# Varying an antibody Fv against a DUF465 domain-containing protein

Target, a DUF465 domain-containing protein: MPASHDLYQDLNCSKEAVQQRRQQDPELDRLLDEYMDLDNQVLAAESISAGNVEDDDLRKLKEQRLSIKDKITRQLASNP

Starting Fv, numbered sequentially along each chain: VH: EVQLVQSGAEVKKPGESLKISCKGSGYTFSFEVIGWVRQMPGKGLEWMGMILSYFDFPYYSEKFKVQVTISADKSISTAYLQWSSLKASDTAMYYCARVEFYSKEKILYWGQGTLVTVSS VL: DIVMTQTPLSLSVTPGQPASISCRSSQSLLDNGHNNLLHWYLQKPGQSPQLLIYEASNRASGVPDRFSGSGSGTDFTLKISRVEAEDVGVYYCMQTLQGPWTFGQGTKVEIK

All structures and binding outcomes here were predicted by computation, not measured.

## Round 1

Heavy Glu32→Ala greatly improved predicted engagement over the starting design. The start could not be placed reliably on the target, whereas the variant docked with the backbone of Ala32, in CDR-H1, hydrogen-bonded to target Gln41. A backbone bond needs no particular side chain, so the benefit probably came from removing glutamate's bulk or its charge near an acidic helix. This became the working design.

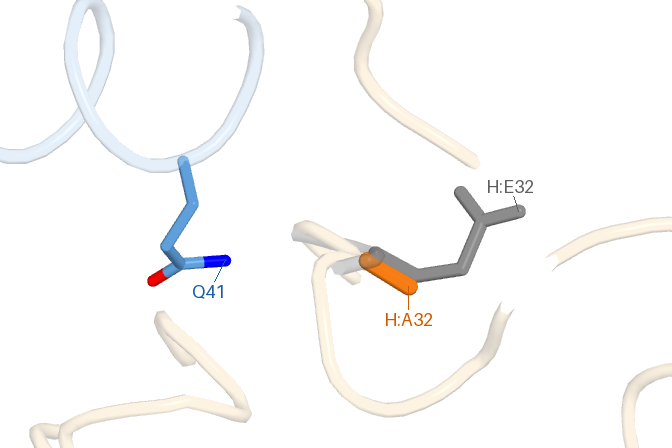
Heavy Glu32→Ala beside target Gln41, with the old side chain gray, the new one orange and the target blue. The close-ups each come from a single predicted structure, whose polar contacts are dashed; the text follows the consensus of the predictions, so the two can differ.

## Round 2

The variant with heavy Thr28→Ser and Glu100→Asp looked like a far worse binder than the working design in the prediction. Thr28 in CDR-H1 had packed against and hydrogen-bonded to target Asp37, while Glu100 in CDR-H3 had grazed target Asn40. With both side chains trimmed, no convincing complex emerged. Either mutation could have been responsible, and neither was kept.

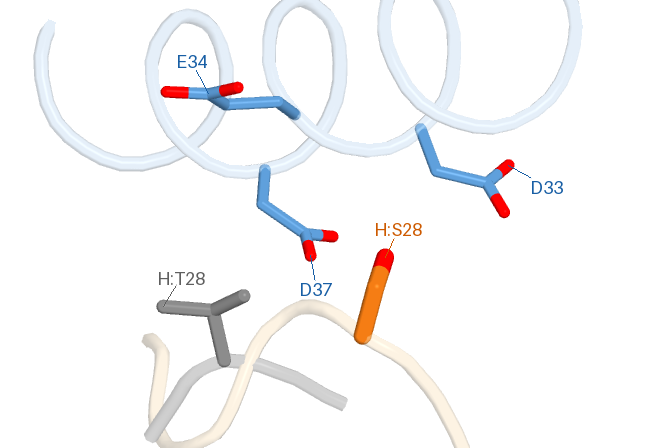
Heavy Thr28→Ser, overlaid on the earlier pose, near target Asp33, Glu34 and Asp37.

## Round 3

With heavy Phe31→Leu and Glu100→Leu, modelled engagement intensified. Leu31 in CDR-H1 kept phenylalanine's packing against target Asp37 and Leu38 and its backbone bond to Gln41, but gave up packing against Gln41 and Leu61. Heavy Leu100, like the glutamate, only brushed target Asn40.

These contacts do not explain the gain, though shedding another negative charge near the acidic helix may have helped. Both mutations entered the working design.

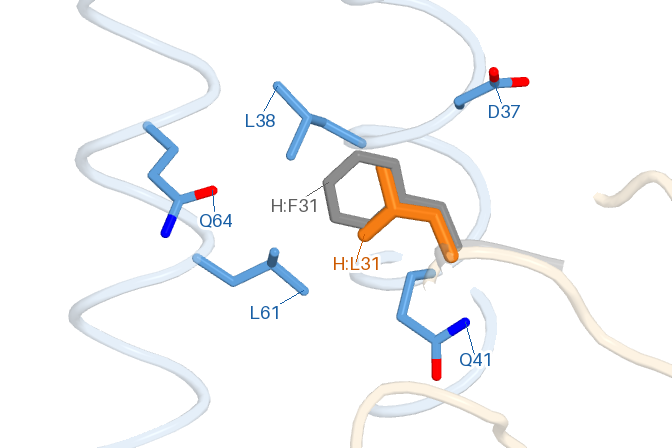
Heavy Phe31→Leu among target Asp37, Leu38, Gln41 and Leu61.

## Round 4

Predicted affinity declined steeply with heavy Ala32→Asp and Leu52→Thr. Asp32 retained the backbone bond to target Gln41. In CDR-H2, Leu52 had rested on target Gln41, Ala44 and Ala45, which the shorter threonine scarcely reached, and heavy Phe57 also lost its packing on target Ile48.

Alanines leave a shallow nonpolar patch on a helix, which leucine is well suited to cover. Uncovering it, returning an acid to heavy position 32, or both may have caused the decline. The pair was dropped.

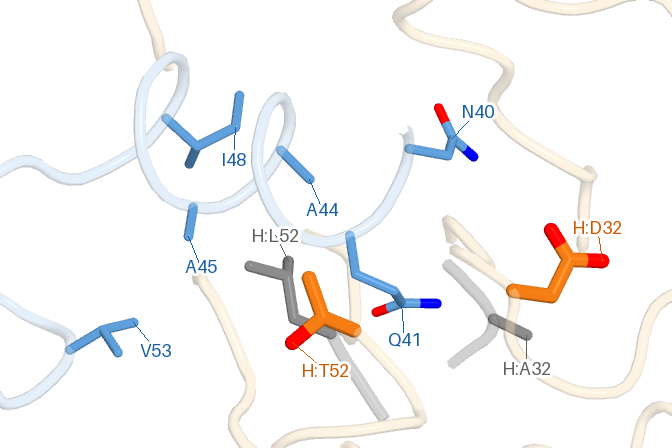
Heavy Leu52→Thr and Ala32→Asp with target Gln41, Ala44, Ala45 and Ile48.

## Round 5

Introduced into the working design, heavy Phe55→Met and Phe101→Leu loosened computed binding considerably. Phe55 in CDR-H2 had nestled among target Gln41, Ala45, Val53, Asp57, Leu58 and Leu61, and methionine retained only Val53, Asp57 and Leu61. In CDR-H3, Leu101 kept the backbone bond to target Asn40 and the packing on Leu43 and Ala44, but lost Ser47. Heavy Thr28 also lost a hydrogen bond to target Asp37.

Both replacements were hydrophobic, suggesting that shape mattered at one site or both. Neither was retained.

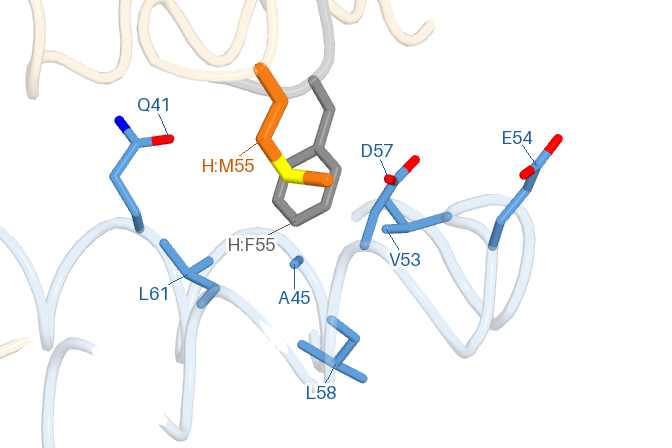
Heavy Phe55→Met facing target Gln41, Ala45, Val53, Asp57, Leu58 and Leu61.

## Round 6

Relative to the working design, heavy Leu31→Ile and Tyr54→Gly greatly weakened the predicted association. Leu31 had lain against target Asp37 and Leu38, and Tyr54 in CDR-H2 against target Gln41, Asp57 and Leu61. The variant had no dependable docking and was discarded. Isoleucine branches close to the backbone, while glycine removes the ring and makes a loop more flexible, so either could have spoiled the fit.

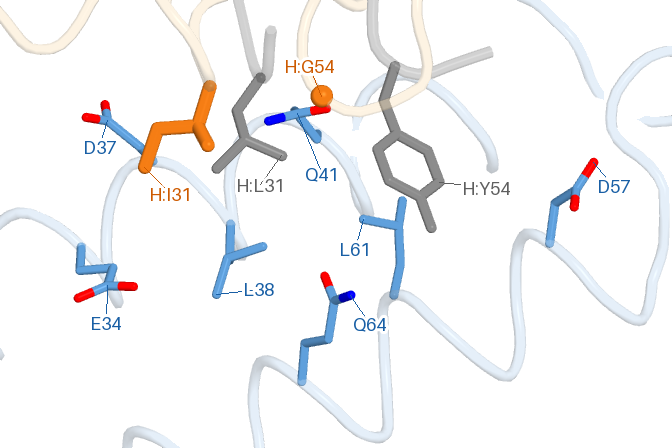
Heavy Leu31→Ile and Tyr54→Gly with target Asp37, Leu38, Gln41, Asp57 and Leu61.

## Round 7

Heavy Tyr54→Arg and Phe55→Tyr sharply reduced modelled engagement. The Fv shifted, Arg54 traded the tyrosine's contacts for target Leu38, and Tyr55 kept only target Leu61. Heavy Tyr59 picked up target Val53, but heavy Leu31 and Phe57 came away from target Leu38 and Ile48, respectively. A charge or an extra hydroxyl may be hard to accommodate on this largely nonpolar patch. The working design stayed as it was.

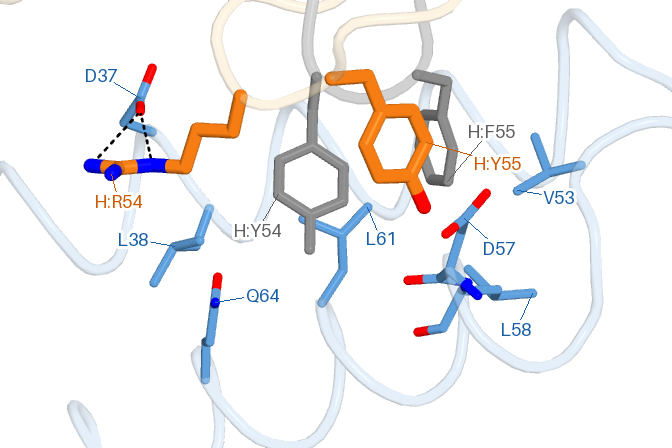
Heavy Tyr54→Arg and Phe55→Tyr near target Leu38, Val53, Asp57 and Leu61.

## Round 8

The heavy Leu52→Tyr and Phe57→Met variant was predicted to be a much poorer binder. Leu52 had covered the target's alanine patch, and Phe57, further along CDR-H2, had leaned on target Ile48, Asn52 and Val53. No reliable pose remained, perhaps because tyrosine crowded the helix or flexible methionine could not stand in for a flat ring. Both were set aside.

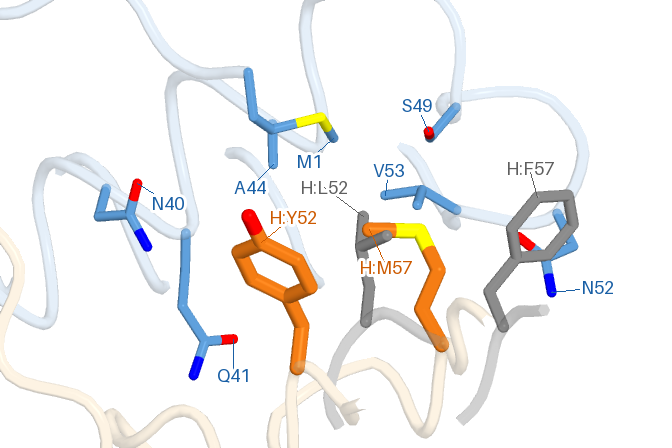
Heavy Leu52→Tyr and Phe57→Met with target Gln41, Ala44, Asn52 and Val53.

## Round 9

With heavy Val33→Gln and Phe55→Leu, expected engagement faded badly. Val33 in CDR-H1 had lightly touched target Asn40, Gln41 and Ala44, while heavy Phe55 had reached from target Ala45 across to Leu61. The variant could not be docked with confidence and was rejected. The longer, polar glutamine may have lacked room against the helix, although it was not tested alone.

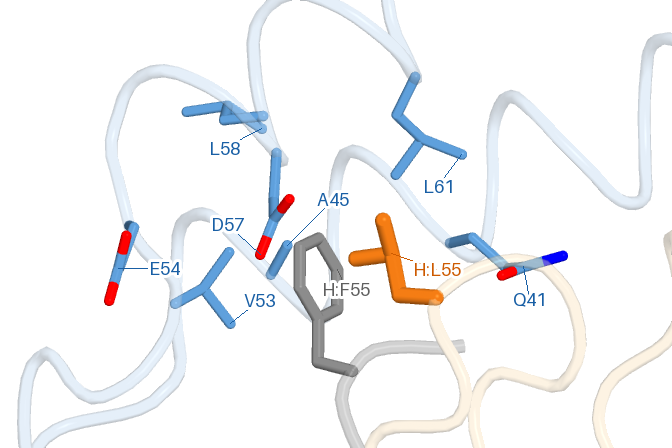
Heavy Phe55→Leu beside target Ala45, Val53, Leu58 and Leu61.

## Round 10

Heavy Phe55→Leu and Tyr102→Asn left predicted affinity about level with the working design. Leu55 held on to just target Asp57 and Leu61, and heavy Thr28 lost a hydrogen bond to target Asp37. In CDR-H3, Tyr102 had packed against target Met36 and Asn40. Asparagine still met Asn40 and added hydrogen bonds to target Asp39 and the Met36 backbone.

The new polar bonds may have offset the lost packing, so a tie need not mean that each mutation was harmless. The pair was not adopted.

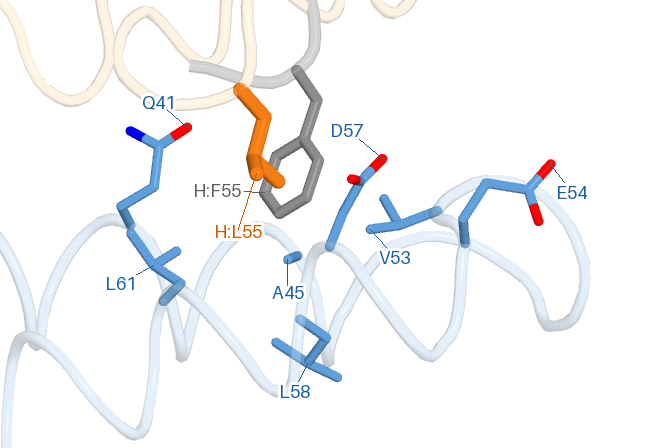
Heavy Phe55→Leu with target Gln41, Val53, Asp57 and Leu61.

## Round 11

Built into the working design, heavy Ala32→Ser and Val99→Ser tightened predicted binding. Ser32 gave up the backbone bond to target Gln41 and only skimmed that residue and Asp37. Ser99 in CDR-H3 kept valine's backbone bond to target Asn40.

The pose shifted, moving heavy Thr28 and Leu31 from target Asp37 to Glu34. Target Gln41 lost packing from heavy Tyr54 but gained a bond to the backbone of heavy Ser30. The benefit plausibly came from this reseating more than from the serines' own contacts. Both were carried forward.

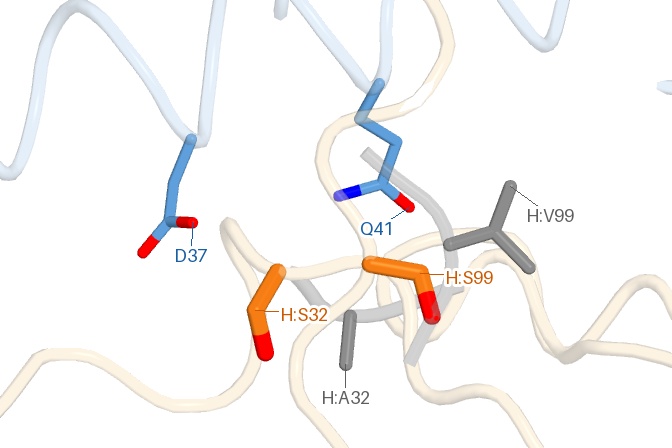
Heavy Ala32→Ser and Val99→Ser near target Asp37 and Gln41.

## Round 12

Compared with the new working design, heavy Leu52→Gln and Tyr102→Val severely weakened the computed association. In the shifted pose, Tyr102 had taken over heavy Phe101's place on target Leu43, Ala44 and Ser47, with its backbone bonded to Asn40. Heavy Leu52 had also lain on target Ala44, so both mutations may have stripped nonpolar cover from the same stretch of helix. The variant lacked a credible pose and was dropped.

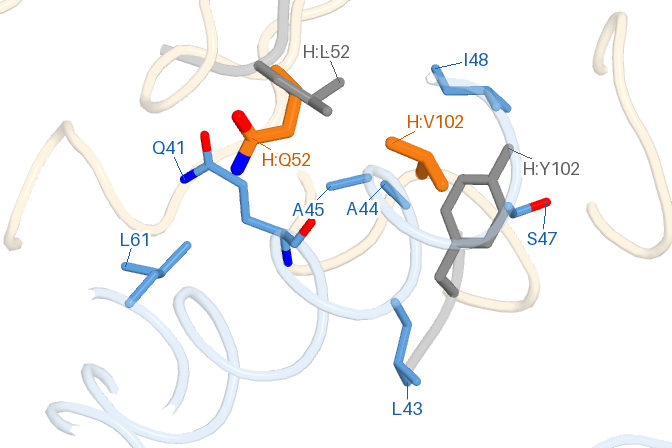
Heavy Leu52→Gln and Tyr102→Val, overlaid on the earlier pose, with target Gln41, Leu43, Ala44, Ala45 and Ser47.

## Round 13

Heavy Phe55→Leu and Tyr102→Lys greatly reduced predicted engagement. The rings had covered target patches around Val53 and Leu43, respectively, and without them the Fv's placement was uncertain. Leu55 had been tolerated in round 10, which casts suspicion on lysine, although the partner mutation and the working design both differed then. Neither was kept.

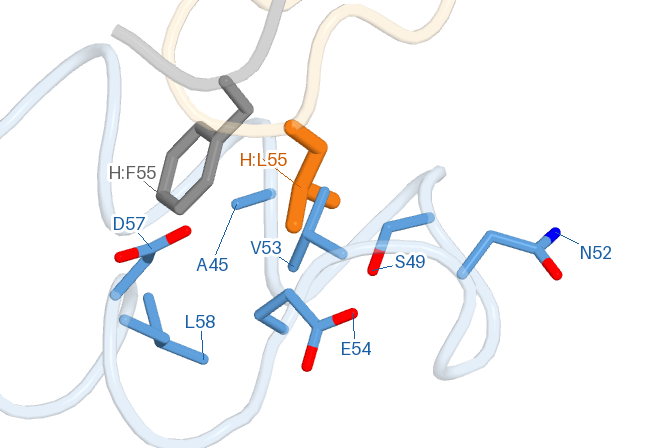
Heavy Phe55→Leu, overlaid on the earlier pose, near target Ala45, Val53, Asp57 and Leu58.

## Round 14

The heavy Phe101→Gln variant looked like a far weaker binder when modelled. Phe101 had bonded through its backbone to target Asn40, whereas glutamine merely grazed target Met36. The pose moved, heavy Leu100 lost its packing on target Asn40, and heavy Tyr102 lost both its bond to that residue and its packing on target Leu43.

This lone mutation suggests that the ring helped hold CDR-H3 in shape, even though the residue bound through its backbone. Phenylalanine stayed.

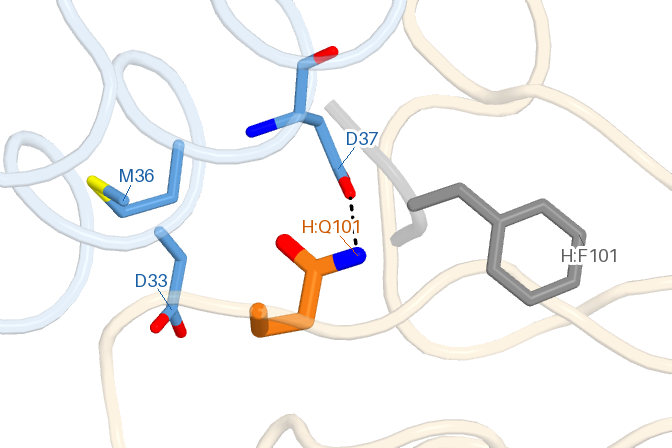
Heavy Phe101→Gln, with the earlier binder overlaid on the new pose, near target Asp33, Met36 and Asp37.

## Round 15

With heavy Tyr102→Lys and light Asn32→Ser, predicted engagement fell steeply. Tyr102 had covered target Leu43, Ala44 and Ser47, while Asn32 in CDR-L1 had only brushed target Met1. No trustworthy complex resulted, and the pair was discarded. Together with round 13, this points toward lysine being a poor substitute for the ring, though it was never tested alone.

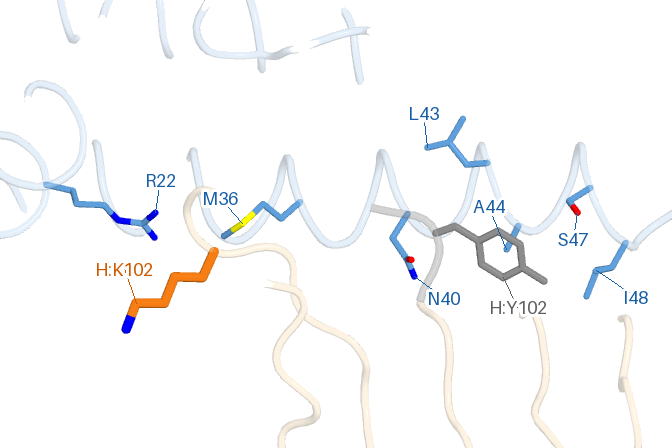
Heavy Tyr102→Lys, overlaid on the earlier pose, with target Asn40, Leu43, Ala44 and Ser47.

## The final design and what the target favors

The round 11 design ranked highest, with predicted binding far better than that of the start. It carried heavy Phe31→Leu, Glu32→Ser, Val99→Ser and Glu100→Leu.

Final sequence: VH: EVQLVQSGAEVKKPGESLKISCKGSGYTFSLSVIGWVRQMPGKGLEWMGMILSYFDFPYYSEKFKVQVTISADKSISTAYLQWSSLKASDTAMYYCARSLFYSKEKILYWGQGTLVTVSS VL: DIVMTQTPLSLSVTPGQPASISCRSSQSLLDNGHNNLLHWYLQKPGQSPQLLIYEASNRASGVPDRFSGSGSGTDFTLKISRVEAEDVGVYYCMQTLQGPWTFGQGTKVEIK

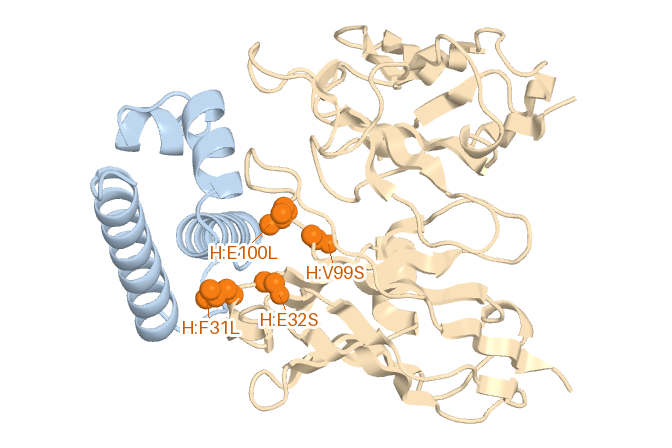
The final complex, with the target pale blue, the binder pale orange and side chains that differ from the start as orange spheres.

The heavy chain carried most of the modelled interface. Backbone groups in CDR-H1 and CDR-H2 bonded to target Gln41, and those in CDR-H3 to target Asn40. Salt bridges joined heavy Arg98 to target Asp33 and Asp37, and heavy Glu105 to target Lys15.

Around these anchors, the predictions favor a small, uncharged residue at heavy position 32, with serines at 32 and 99 and leucines at 31 and 100 each supported as a pair. They also favor nonpolar and aromatic cover: heavy Leu52 over target Ala44 and Ala45, heavy Tyr54 and Phe55 against target Leu61, heavy Phe57 on target Ile48, and heavy Tyr102 on target Leu43, with Phe101 beside it in the loop.

On the heavy chain, the predictions most directly disfavor glutamate at 32 and glutamine at 101. Paired mutations argue more tentatively against polar or oversized residues at 52, loss of the ring at 54, and lysine at 102.